Student: The target is a TetR family transcription regulator from Fructobacillus: MENKRYDLMHQHLLMTTGELLHSTPFSKLKVKEICDAAEVNRNTFYRHFEDKYILLEELLQASVSSMYTSLDIVQFKAHPFETIKDFHFDGTIEVLEYQLQDRSFEDLFYKLICKALSAVTTDQDLLWLIGNLYVVQLWNTNQEHPYDLREDYATLDRIVIEKKFPTT

The starting design is an 81-residue minibinder: MTLEEYQDFVIRLLFAFQFGKPVSDEQFERLKEAKESLSAYYEEEYRAAVAAGGEDGEEARDYRDLLRMLRVYLRIARRLQ

Folding the sequences together gives this model.
């Protein structure tokens, strides 16, 4: 019974933070804002997490673990951006698109995704793929007219698989 | 449903609402049922904890926070319905 109560509060804090990420850049999100939205004391927050970065790491680890167990690995390696586009948790892709416009979050996100993936698999091709996805994303965001994930996933997949950026 | 089953249901529903996932009418009605049952239990346990260790005791604070959590979560779920 006591472990269930701890788990309920733990998940409440994770989910409250996830909701805030729809409209607040993570770099600007304060522990006080999480506590206010969750209607909990700061002491309650610190019983569960040392800081917001540990909370984010757990949130991403849970997401990666869940995606990995349901992921078609062969499909993902062959069509990574198509798989990401189709692998919707309701609203998750929109939150990521919003948050990834924050450069400080982008670096943290890829670091934490690699760490989370390394915890669930030793498949080196997947780890290299994550790095290549990051490189393609950095290239794409520097274009005058960046490709759009929802419309241009096939082009983005070709870029990452062939390792050739289009000219012009 | 047992008390433990209500707690497990709420845990799973919180996970499903990650990042503001929409709430179905059925999920919302089930959450209201779980809130009523868990609130009744936590209120009784809160009173016992106060009697044993006072309002500022750690256990009384934990049950108070759980009661607040259930109200916040229902408010969030209604907004996402």
């Amino acid at each position: 019974m006591e472990n269930k109560r701890y788990d309920l509060m733990h998940q409440h804090l994770l989910m409250t933070t996830g909701e805030l990420l729809h409209s607040t850049p993570f770099s600007k999100l304060k522990v006080k804002e999480i506590c206010d939205a969750a209607e909990v004391n700061r002491n309650t927050f610190y019983r569960h997490f040392e800081d917001k970065y540990i909370l984010l790491e757990e949130l991403l680890q849970a997401s990666v673990s869940s995606m990995y167990t349901s992921l078609d690995i062969v499909q993902f390696k062959a069509h990574p951006f198509e798989t990401i586009k189709d692998f919707h948790f309701d609203g998750t892709i929109e939150v990521l698109e919003y948050q990834l416009q924050d450069r400080s979050f982008e670096d943290l996100f890829y670091k934490l995704i690699c760490k989370a993936l390394s915890a669930v698999t030793t498949d080196q091709d997947l780890l290299w793929l994550i790095g290549n996805l990051y490189v393609v994303q950095l290239w794409n965001t520097n274009q005058e007219h960046p490709y759009d994930l929802r419309e241009d996933y096939a082009t983005l997949d070709r870029i990452v698989i062939e390792k050739k950026f289009p000219t012009t | 449903m047992t008390l433990e089953e209500y707690q497990d249901f709420v845990i799973r529903l919180l996970f499903a609402f990650q990042f503001g996932k929409p709430v179905s009418d059925e999920q919302f009605e089930r959450l209201k049922e779980a809130k009523e049952s868990l609130s009744a239990y936590y209120e009784e346990e809160y009173r016992a904890a106060v009697a044993a260790g006072g309002e500022d005791g750690e256990e009384a604070r934990d049950y108070r926070d759980l009661l607040r959590m259930l109200r916040v979560y229902l408010r969030i779920a209604r907004r996402l319905q």

Where do they meet?

Tutor: Binder helices 1 and 3 lie against a target helix bearing K4, R5, L8, Q11, H12 and M15. Helix 1 also reaches target L59 and A62, while helix 3 forms salt bridges with target E19, E39 and R47. All structures and outcomes here are computed, not measured. Each mutant is compared with its parent, the best design so far.

Student: Does Q7L+Q18L make a better or a worse binder?

Tutor: A worse one, by prediction. In helix 1, Q7 rests on target K4 and L8, and Q18 on target M15 and L59. The mutant cannot be placed reliably, so contacts offer no explanation, and neither replacement can be blamed alone.

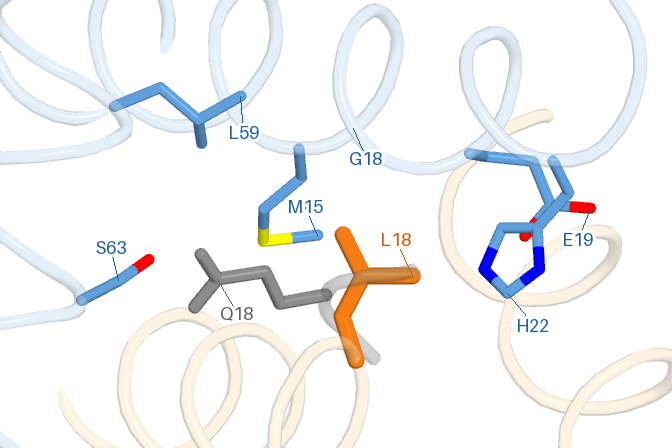
Q18L, with the old side chain gray, the new one orange, and target residues including M15 and L59 blue. Here and below, any dashes link polar atoms that lie close in one sampled model; the text goes by what most predictions agree on, which may be fewer bonds.

Student: With F19L, is binding tightened or loosened?

Tutor: Loosened, the prediction suggests. F19, in helix 1, touches target G18, L59, T92 and V95 and makes a backbone hydrogen bond to target H22. Leucine may lack the reach for this spot, though the mutant's placement is uncertain.

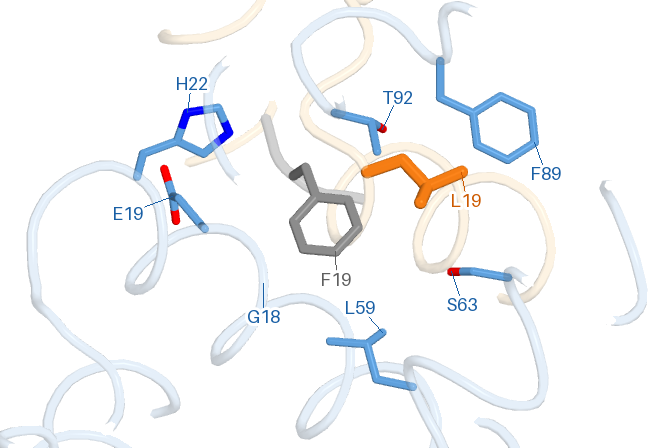
F19L laid onto the parent's pose, near target H22, L59 and T92.

Student: Would E4K bind less well than the parent?

Tutor: Yes, it is predicted to. E4, in helix 1, only grazes target K4, and no dependable arrangement emerges for the mutant. Putting one positive charge near another may cause repulsion.

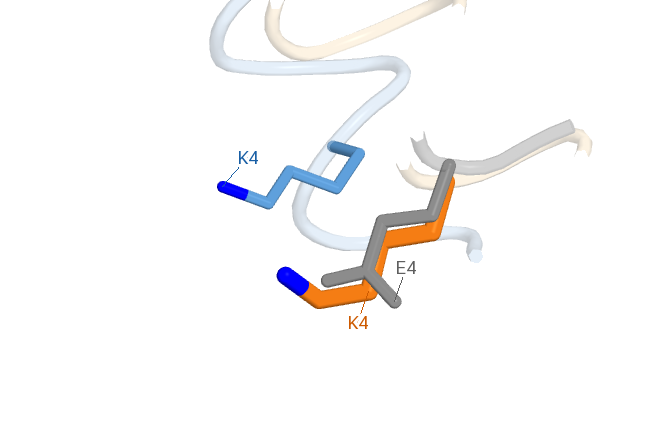
E4K beside target K4.

Student: How does F17V alter recognition of the target?

Tutor: Predicted recognition improves greatly, and this mutant becomes the parent. Both side chains merely brush target M15 from helix 1, so direct contacts don't explain it. Elsewhere, binder Y41 takes over from L3 on target M1, binder L66 gains target L8, and binder F19 loses target G18. Perhaps removing the bulky ring lets the helices settle better.

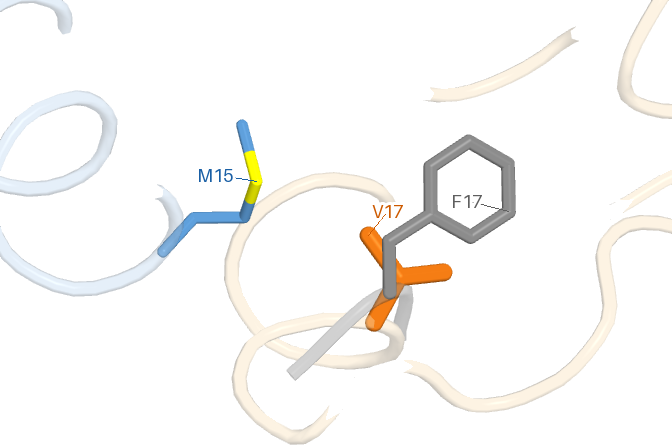
F17V beside target M15.

Student: Does L3D+M69L improve complementarity at the interface?

Tutor: No, predicted binding worsens greatly. Position 3, in helix 1, stays at the fringe. In helix 3, M69 lies against target L8 and H12, whereas leucine meets target M9 and H12. The binder shifts, gaining a salt bridge from its E58 to target R47, while helix 1 loses contacts with target H12, L59 and A62. This pair alone cannot separate the two effects.

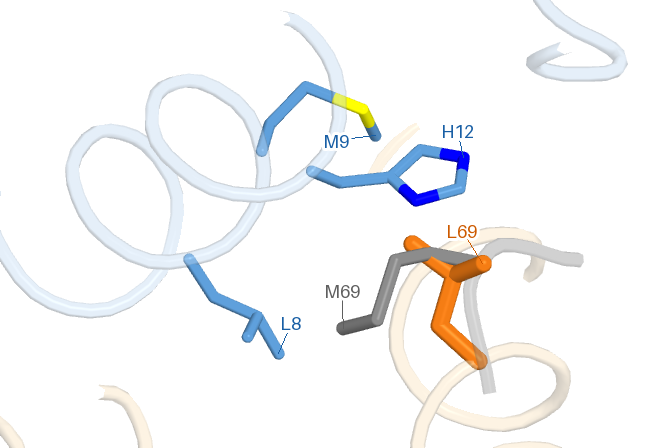
M69L in the double mutant, with target L8, M9 and H12.

Student: Is the binder better or worse with D8V?

Tutor: Worse, as modelled. D8, in helix 1, forms a salt bridge with target K4. Valine still touches that lysine but cannot pair with its charge, which is the likely cost. Binder F19 also loses its hydrogen bond to target H22.

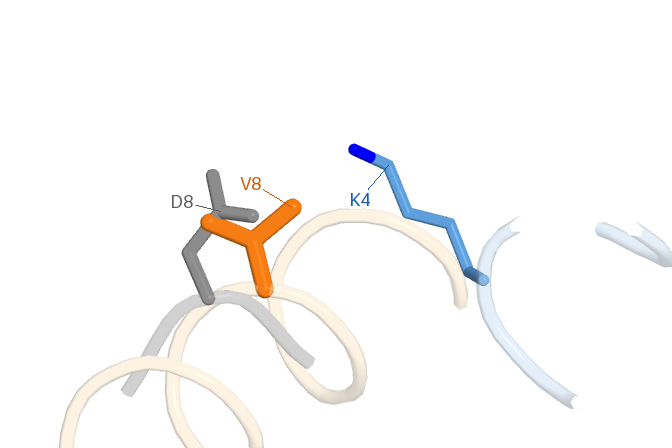
D8V beside target K4.

Student: Does M69L alone tighten or loosen binding?

Tutor: It loosens predicted binding greatly, so it could account for the double mutant's result. Again position 69 gives up target L8 and meets target M9 and H12. Binder Q7 also loses target L8, and binder Q18 loses target L59. Methionine's longer, unbranched chain probably fits between target L8 and H12 in a way leucine's cannot.

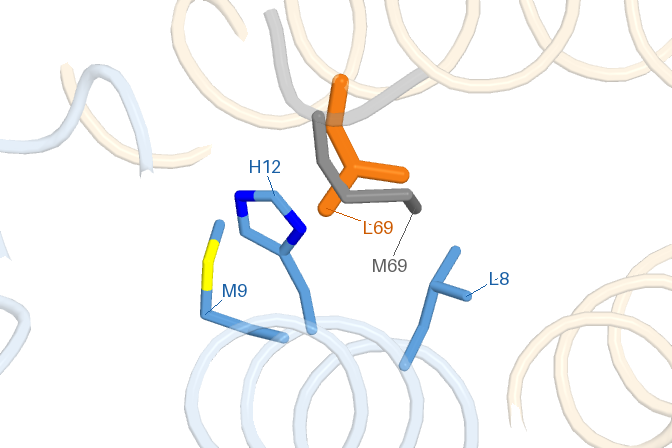
M69L alone, with target L8, M9 and H12.

Student: Would F19M bind less well than the parent?

Tutor: No, it is expected to bind better, and it is carried forward with V17. The parent's F19 contacts target H22 and L59, while methionine settles on target A62 and S63. Binder Q18 also trades contact with target M15 for a hydrogen bond to target Q11. Since leucine fares worse here, albeit in an earlier parent, length and flexibility may matter more than hydrophobicity alone.

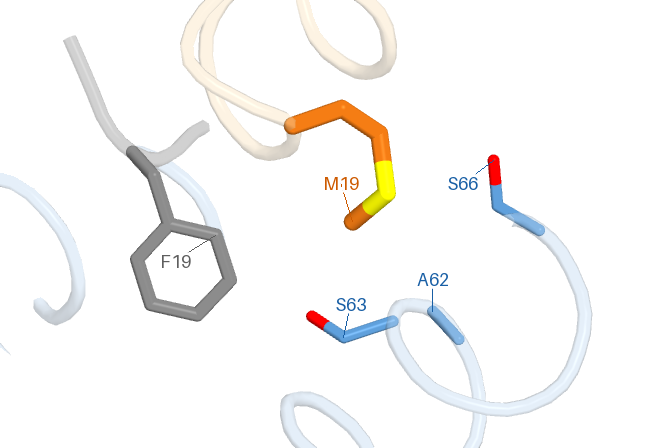
F19M, with the old binder laid onto the new pose, near target A62, S63 and S66.

Student: What does L80K do to recognition?

Tutor: Predicted recognition is essentially unchanged, so the parent stays. L80, in helix 3, hardly reaches target E19, while lysine forms a salt bridge with it. An exposed charge pair may gain little over interacting with water.

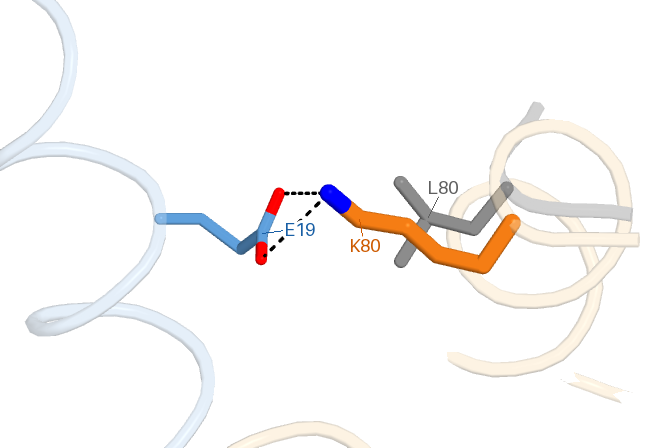
L80K beside target E19.

Student: Does R68N improve the fit?

Tutor: No, computed binding is about the same, and R68 stays. From helix 3, both residues lean on target E39, and asparagine adds a hydrogen bond to its backbone. Binder R71 gains a salt bridge to that glutamate, but binder F15 loses target A62. The changes may offset one another.

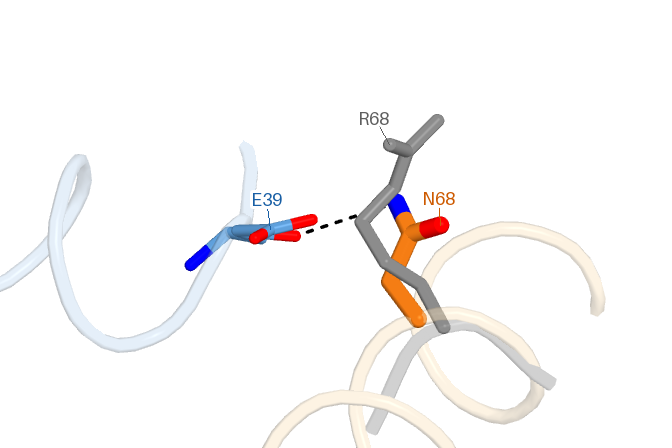
R68N beside target E39.

Student: Does V17Y give a better or a worse binder?

Tutor: A far worse one, by prediction. In this parent V17 sits against target M15. Tyrosine keeps that contact and adds a hydrogen bond to target E19, but binder E59 loses its salt bridge to target R5. Together with the phenylalanine result, this suggests an aromatic ring is too bulky here.

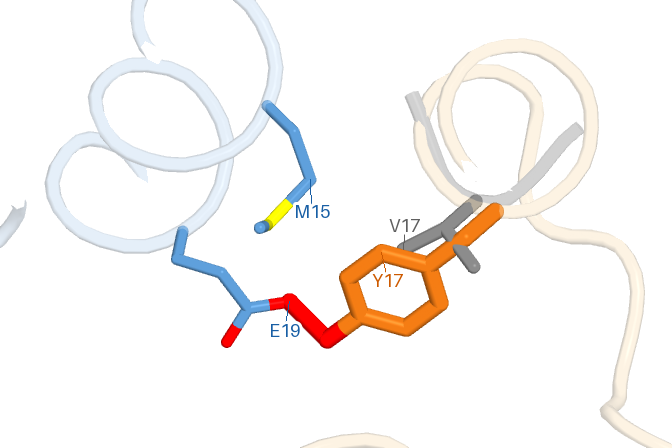
V17Y with target M15 and E19.

Student: With L3I, is binding tighter or looser?

Tutor: Seemingly neither in the prediction, so L3 stays. Leucine touches target M1 in this parent, while isoleucine finds no lasting partner. Binder Y41 loses target M1 too, and binder E59 loses target R5. Those contacts appear dispensable, so that lost salt bridge alone probably doesn't explain V17Y.

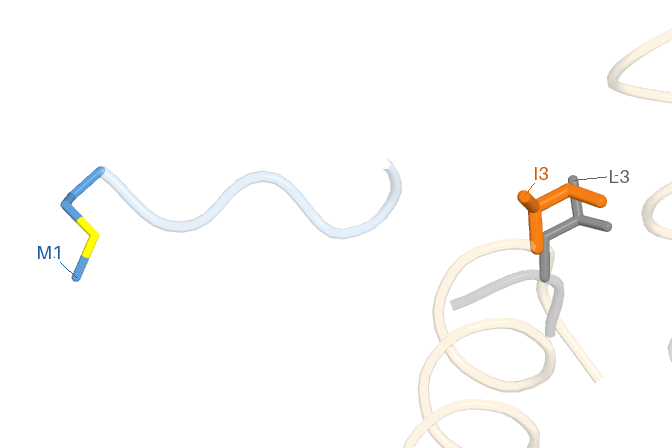
L3I beside target M1.

Student: Would L14Q+Y73F bind less well than the parent?

Tutor: No, it is predicted to bind better, and both replacements are kept. L14, in helix 1, lies against target Q11, H12 and M15. Glutamine retains only the first of these but hydrogen-bonds to the backbone of target L8. In helix 3, position 73 sheds its hydroxyl and stays on target M15. The new hydrogen bond or the less polar ring could help, but neither is tested alone.

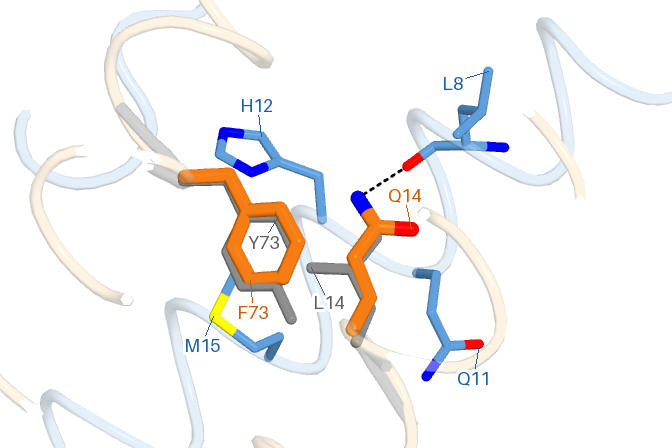
L14Q+Y73F with target L8, Q11, H12 and M15.

Student: How does Q18W+M19S change recognition?

Tutor: Modelled recognition worsens greatly. Tryptophan spreads over target M15, L59 and A62 but loses glutamine's hydrogen bond to target Q11. Serine touches target F89 and gives up methionine's contacts with target A62 and S63. Either loss, or crowding by the large ring, could be responsible.

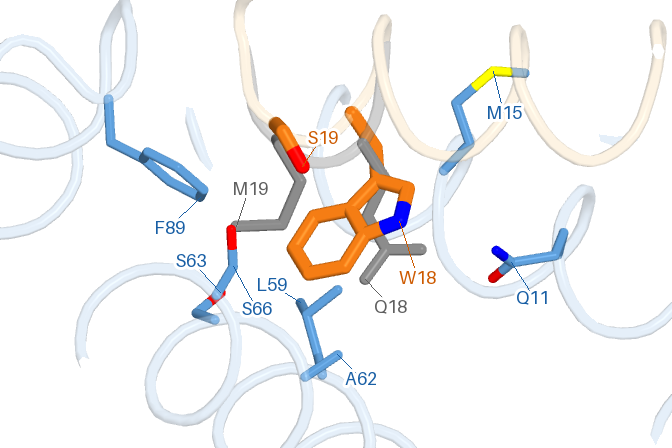
Q18W+M19S among target Q11, M15, L59, A62, S63 and F89.

Student: Does I11L improve complementarity?

Tutor: No, predicted binding is comparable, and I11 stays. Both side chains reach from helix 1 to target D7 and L8, and leucine also meets target Q11. Either hydrophobic shape seems to serve.

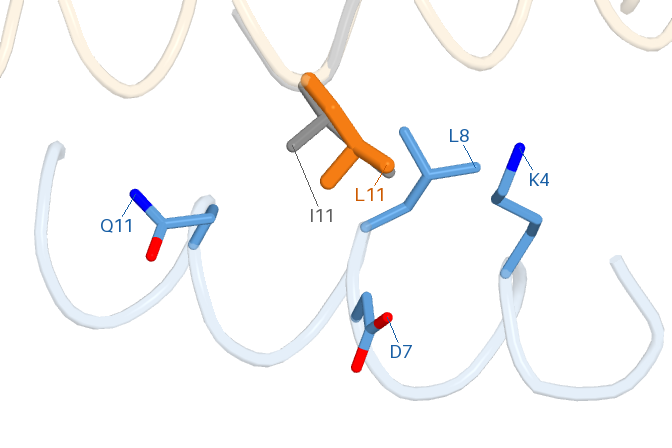
I11L with target K4, D7, L8 and Q11.

Student: Which design ranks best overall?

Tutor: The one carrying L14Q+F17V+F19M+Y73F, which is predicted to bind far better than the start, with a confidently modelled interface: MTLEEYQDFVIRLQFAVQMGKPVSDEQFERLKEAKESLSAYYEEEYRAAVAAGGEDGEEARDYRDLLRMLRVFLRIARRLQ

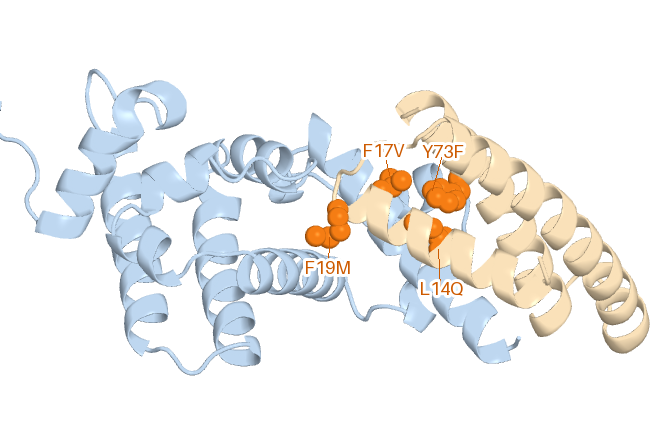
The final complex, with the target pale blue, the binder pale orange, and the side chains of L14Q+F17V+F19M+Y73F as orange spheres.

Student: So what does this target want from a binder?

Tutor: The predictions favor close packing around target L8, supplied by binder Q7, V10, I11, L66 and M69, with methionine strongly preferred to leucine at 69. They favor a compact valine at binder position 17 beside target M15, and a flexible methionine at 19 against target A62 and S63. Binder Q14 and F73 are favored as a pair. Binder Q18 is worth keeping for its hydrogen bond to target Q11, though it is never changed alone.

Around that core, they favor an acidic residue at binder position 8 facing target K4. The best design also pairs its D62, R75 and R79 with target R47, E39 and E19 respectively, although no mutant tests those positions.

On the binder, the predictions argue against aromatic rings at 17, leucine at 19 or 69, valine at 8 and lysine at 4. Extra polar contacts from positions 68 and 80 bring no clear predicted gain.